# Designing a minibinder for dihydropteroate synthase

The target is dihydropteroate synthase from Hymenobacter humi.

Target sequence: MVIDPGFGFAKTMDQNYQLLSKLSYFQEINVPLLAGVSRKSMIYKLLGTDPEGALNGTTAVNMLALMGGASILRVHDVKEAVEAIKIYNEYRKHS

Starting binder: GSSIPYDIYFVPLEPGDSPPVLVFEVPENASEEEMQEVLEENEEIVKEYNLKPVVVRESELEKVLEELLEELQQ

All structures and binding effects here are computed, and only experiments could confirm them.

## 1. L22F/I45G

Q: What follows from enlarging a side chain in the binder's second strand and removing one from its first helix?

A: L22F/I45G is predicted to impair binding greatly, so the starting design remains the parent. F22 adds target V82 to its V78 contact, but G45 loses target V78 and K79. Binder I8 also leaves V78. Lost hydrophobic cover, a helix loosened by glycine or a crowding ring could each contribute.

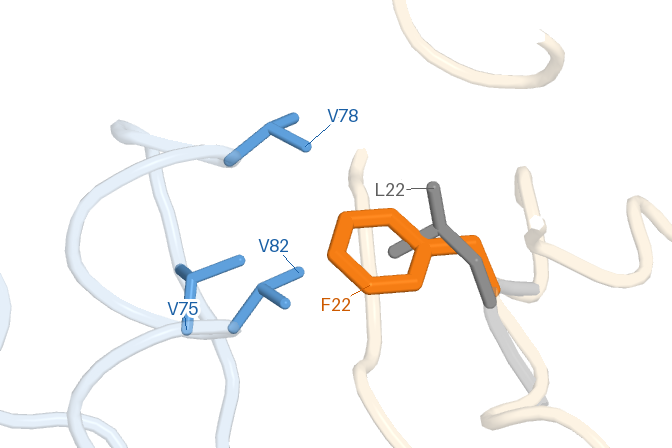
L22F near target V75, V78 and V82, with the old side chain gray, the new one orange and target residues blue. Here and below, any dashes link polar atoms that lie close in one sampled model; the text follows the consensus of the predictions, so the two can differ.

## 2. P15R/E62Y

Q: How do a loop arginine and a second-helix tyrosine fare?

A: P15R/E62Y leaves predicted binding about the same and is not kept. R15 gives up proline's contact with target K93, while Y62 rests against target V2, where glutamate only grazed M1. These changes may be minor, or may cancel.

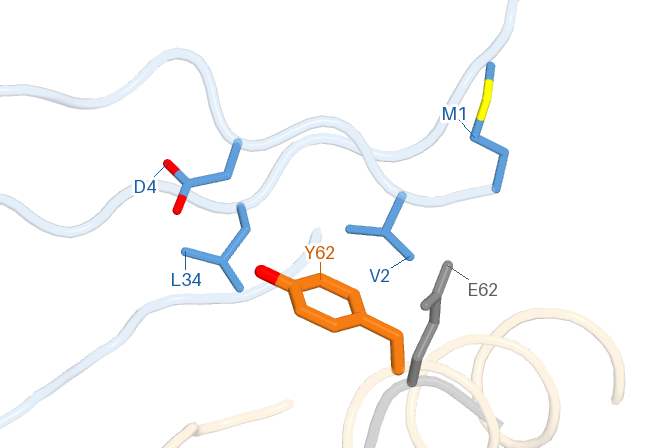
E62Y beside target M1, V2, D4 and L34.

## 3. Y9I/F10H/P12V/L51F

Q: What if two first-strand residues change along with two loop residues?

A: This variant is predicted to impair binding. In the parent, binder F10 forms a backbone hydrogen bond with target L73 and lies against A81, V82 and I85. H10 instead meets target I72 and R74, while I9 bonds to V75 and V12 moves to I72. The strand appears to slip along its partner, which F51's firmer contact with target V82 does not offset.

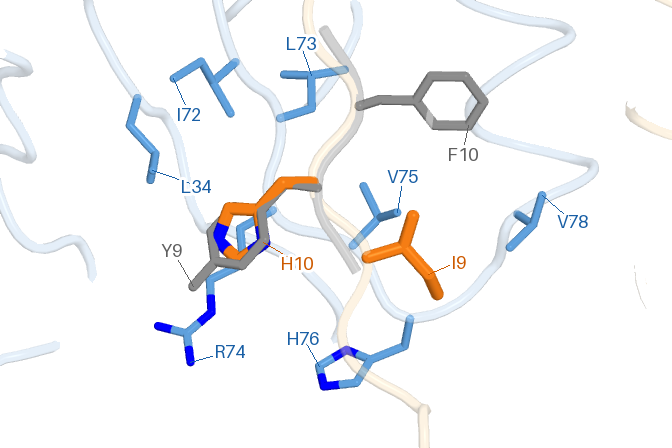
F10H and Y9I along target I72 to H76.

## 4. D7W/Y9D/E14W/E66M

Q: What comes of rearranging aromatics and acids across the first strand, a loop and the second helix?

A: Predicted binding is impaired. W7 meets target R74 and D9 forms a salt bridge with it, but tyrosine's contact with target L34 disappears. W14 loses the salt bridge to target R92, and M66 trades a hydrogen bond to target M1 for wider packing. The new charge pairing may not repay these losses.

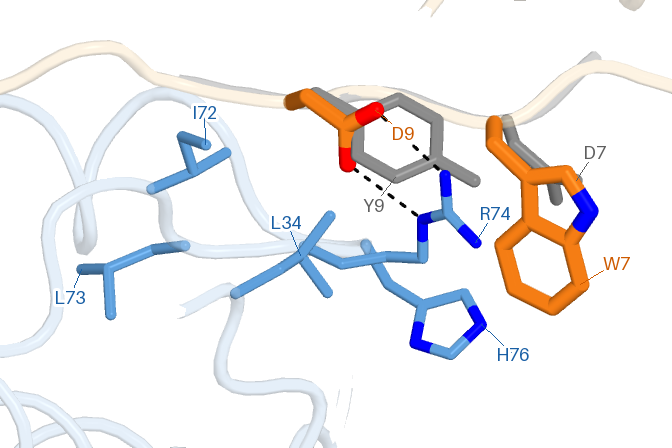
Y9D and D7W near target L34, I72 and R74.

## 5. F10V/V11I/P12A/Q73R

Q: What happens when the end of the first strand is remodelled and the tail gains an arginine?

A: These mutations are predicted to improve binding, and the variant becomes the parent. V10 keeps the backbone bond to target L73 and sits against V75 and I85. I11 settles onto target I72, while binder R73 only brushes target P32.

A12 adds a backbone hydrogen bond with target S71. Alanine has the amide hydrogen that proline lacks, so extended strand pairing is a plausible explanation, though no mutation is tested alone.

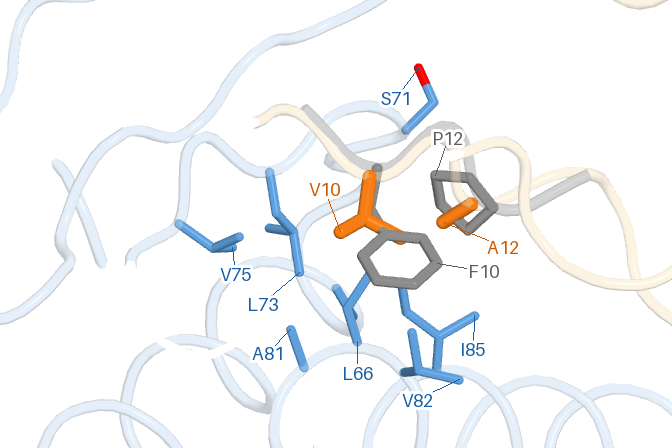
F10V and P12A near target S71, L73, V75 and I85.

## 6. I8F/I11Y/L65F/R73V

Q: How does the target respond to rings in the first strand and second helix, plus a valine in the tail?

A: Binding is predicted to be strongly impaired. F8 and Y11 retain their predecessors' partners, F65 adds target V2, and the light tail contact vanishes. However, binder V10 loses target V75 and binder L69 loses target I72. The rings may wedge their neighbours away.

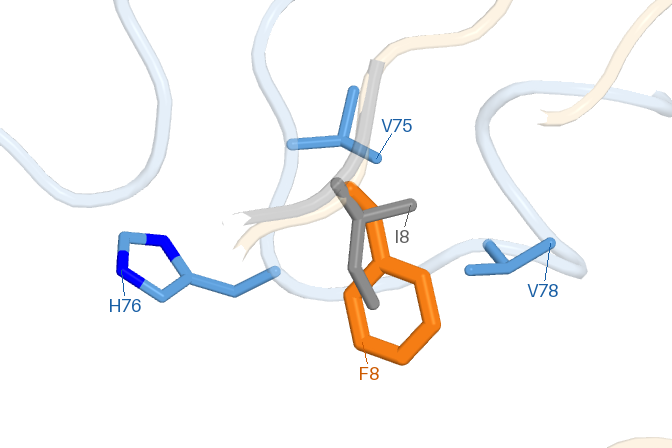
I8F beside target V75, H76 and V78.

## 7. L13D/L22F/L65M/L69Q

Q: What is the effect of replacing four leucines, in a loop, the second strand and the second helix?

A: The prediction is a large impairment of binding. The contacts hardly explain it: M65 and Q69 keep their partners around target I72, D13 loses only a faint touch on N89, and F22 again reaches V82. Polar glutamine may suit the nonpolar patch poorly, or F22 may fit badly.

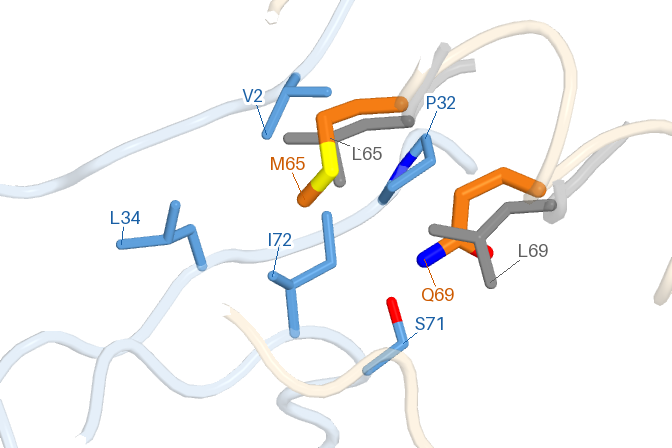
L69Q and L65M near target V2, P32 and I72.

## 8. A12S/L22F

Q: What does a loop serine do alongside the second-strand phenylalanine?

A: A12S/L22F is predicted to impair binding severely. S12 keeps the backbone bond with target S71 and the I85 contact, losing only its packing against S71. F22 spans target V78 and V82. Its recurrence in poor variants suggests the ring is too bulky here, although serine could share the blame.

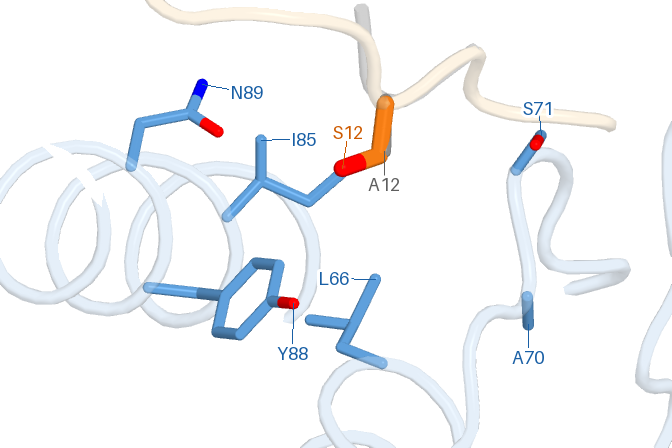
A12S among target S71, I85, Y88 and N89.

## 9. I8L/V10L/E14L/L22F

Q: How do leucines in the first strand and following loop combine with L22F?

A: Together they are predicted to impair binding sharply. The pose shifts, and the backbone bonds to target V75 and L73 pass from binder positions 8 and 10 to 9 and 11. Binder Y9 leaves target L34 and I72, and L14 has no lasting contact. Isoleucine and valine branch next to the backbone and favor strands, so they may hold the alignment better than leucine.

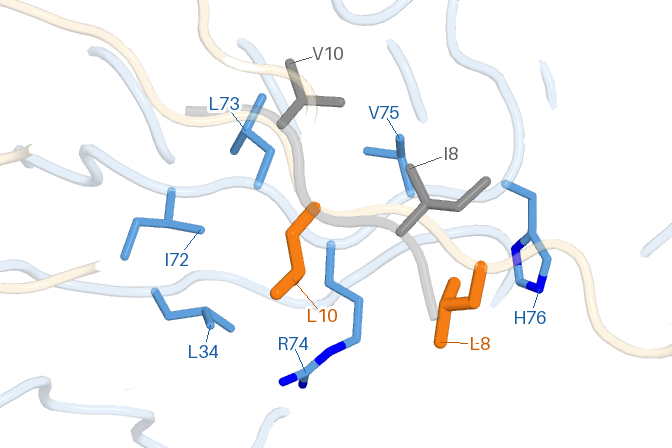
V10L and I8L along target I72 to H76, with the old binder laid onto the new pose.

## 10. P15A/P20L

Q: What happens when two loop prolines are replaced?

A: P15A/P20L is predicted to improve binding and becomes the new parent. L20 rests on target I85, which proline only skimmed. A15 loses contact with target R92, while the backbone of binder A12 gains a hydrogen bond to target N89. Better hydrophobic cover and a loop freer to settle may both help.

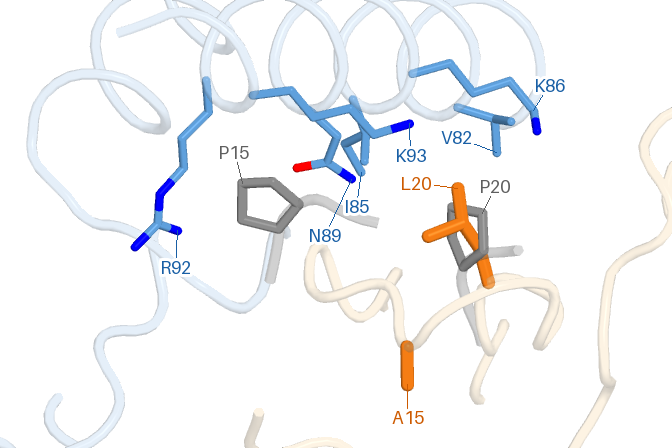
P20L and P15A near target V82, I85, N89 and R92.

## 11. L51F/E66K

Q: How does a larger loop residue fare with a charge reversal in the second helix?

A: The pair is predicted to impair binding. F51 adds target V78 to its V82 contact, but binder Y49 loses packing against target E83. K66 gives up the hydrogen bond to the backbone of target M1, which lysine's side chain cannot accept. Crowding or the missing bond could be responsible.

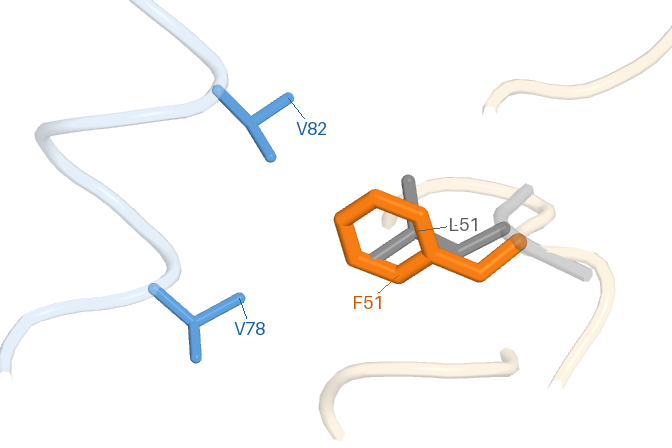
L51F beside target V78 and V82.

## 12. A12N/L20I/L65I/L69W

Q: What do two loop mutations and two second-helix mutations do together?

A: Predicted binding is essentially unchanged, and the parent stays. N12 preserves hydrogen bonds with target S71 and N89, and I20 covers V82 as well as I85. I65 spreads over target V2, P32 and I72, while W69 leaves I72 for V31 and S71. These positions seem to allow some variety.

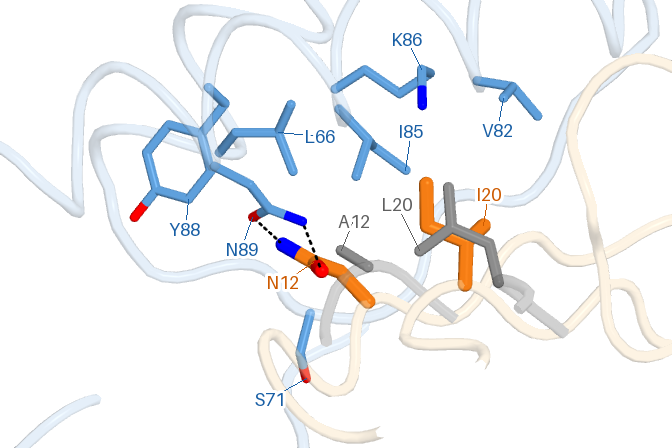
A12N and L20I near target S71, V82, I85 and N89.

## 13. I8Y/A12M/L13F/L51P

Q: What about three larger side chains in and after the first strand, with a proline in a later loop?

A: A steep impairment of binding is predicted. No reliable pose emerges, so new contacts cannot explain it. In the parent, binder I8 and A12 hold both ends of the strand pairing and L51 covers target V82, so disturbing them together may be too much.

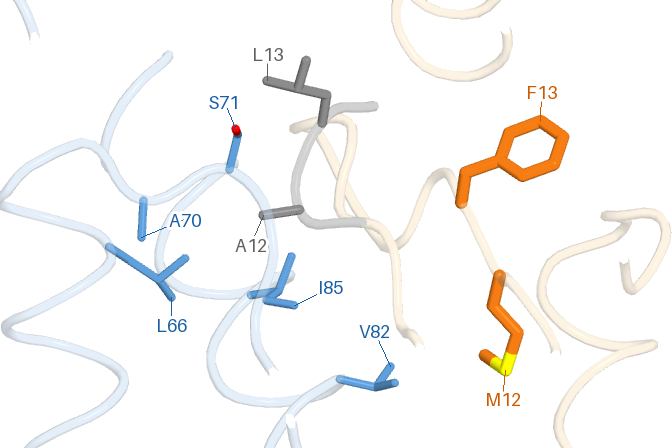
A12M and L13F near target S71 and I85, with the variant laid onto the parent's pose.

## 14. I8T/A12K/E66D/L69Q

Q: How do polar replacements in the first strand, following loop and second helix fare?

A: They are predicted to impair binding. K12 reaches target L66 and Y88 but no longer bonds to N89, Q69 gains hydrogen bonds to target S71, and D66 keeps its bond to M1. T8 remains paired with target V75 but loses V78. The added polar groups may cost more to pull from water than they return.

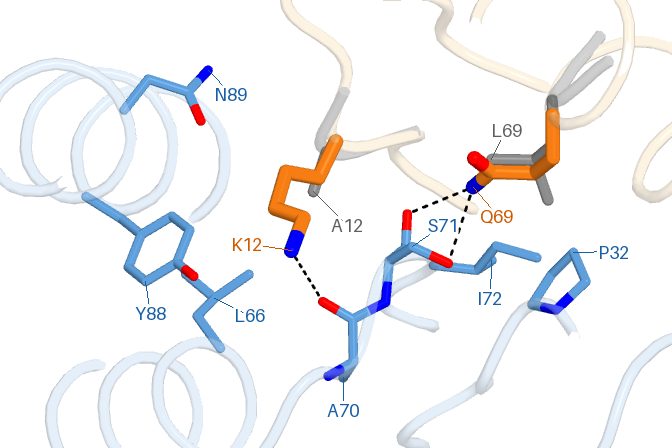
A12K and L69Q near target P32, L66, S71 and Y88.

## 15. I8A/E14Y/L51F/E62D

Q: What if side chains shorten in the first strand and second helix while two loops gain rings?

A: This combination is predicted to impair binding markedly. A8 keeps its backbone bond but no longer packs against target V75 or V78, and D62 loses the hydrogen bond to target V2. Y14 and F51 add target K93 and V78, respectively, which apparently cannot compensate.

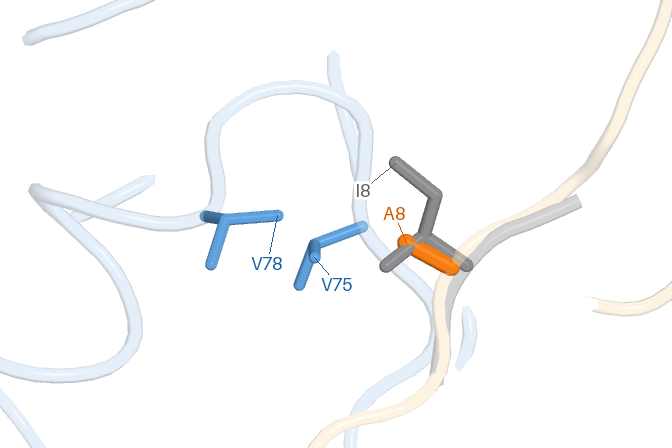
I8A beside target V75 and V78.

## 16. I8S/Y9P

Q: What do serine and proline do within the first strand?

A: I8S/Y9P is predicted to impair binding heavily. The pairing slides by one residue: P9 bonds to target V75, and binder I11 replaces V10 opposite target L73. Tyrosine's contacts with target L34, I72 and R74 are gone. Proline fits strands poorly and serine offers little hydrophobic surface, so both may contribute.

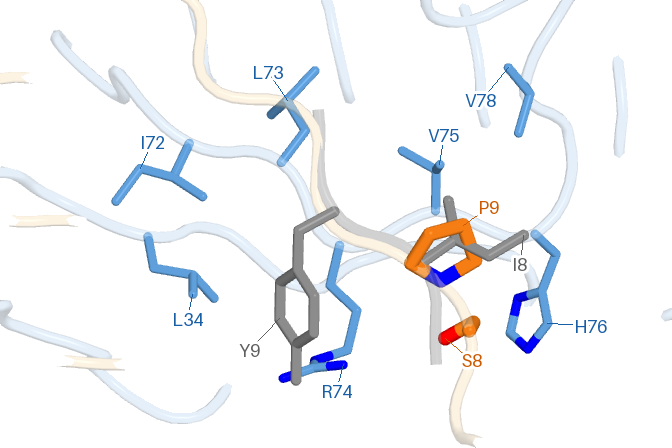
Y9P and I8S near target L34, I72, R74 and V75.

## 17. I8V/L20M

Q: How do a smaller strand residue and a flexible loop methionine compare with the parent?

A: I8V/L20M has little predicted effect on binding and is not adopted. V8 retains its bond and packing with target V75 but loses V78, while M20 covers target V82 and I85. Nonpolar, branched character at position 8 may matter more than reaching V78.

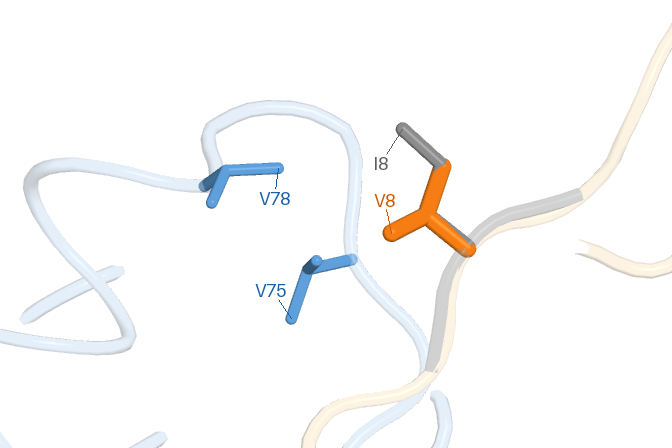
I8V next to target V75 and V78.

## What this target wants

The best design is variant 10, which carries F10V/V11I/P12A/P15A/P20L/Q73R and is predicted to bind far better than the start.

Final binder: GSSIPYDIYVIALEAGDSPLVLVFEVPENASEEEMQEVLEENEEIVKEYNLKPVVVRESELEKVLEELLEELRQ

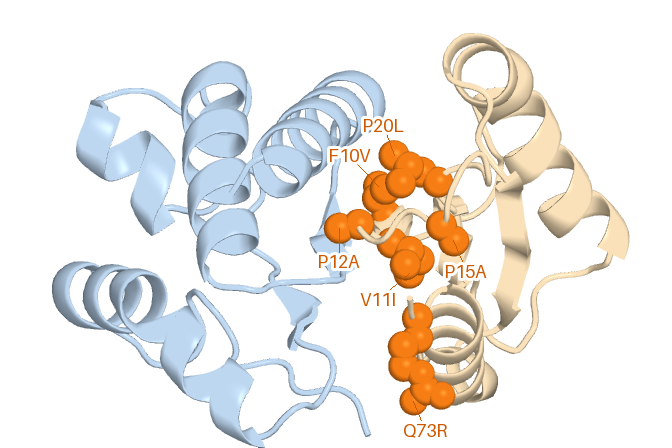
The final complex, with the target pale blue, the binder pale orange and side chains that differ from the start as orange spheres.

The predictions favor a binder strand whose positions 8, 10 and 12 form backbone bonds with target V75, L73 and S71. That suggests isoleucine or valine at 8, valine at 10, and alanine or perhaps asparagine at 12.

Hydrophobic cover is favored on both sides. Binder Y9, I11, L65 and L69 cover the patch around target I72, while L20, L22, I45, Y49 and L51 line the target helix from V78 to I85. Binder E62 and E66 add hydrogen bonds to the backbone of target V2 and M1.

Although mutations were always tested in groups, the predictions argue against phenylalanine at 22 or 51, aromatic, tiny or polar residues at 8, glutamine at 69, and changes that shift the strand pairing.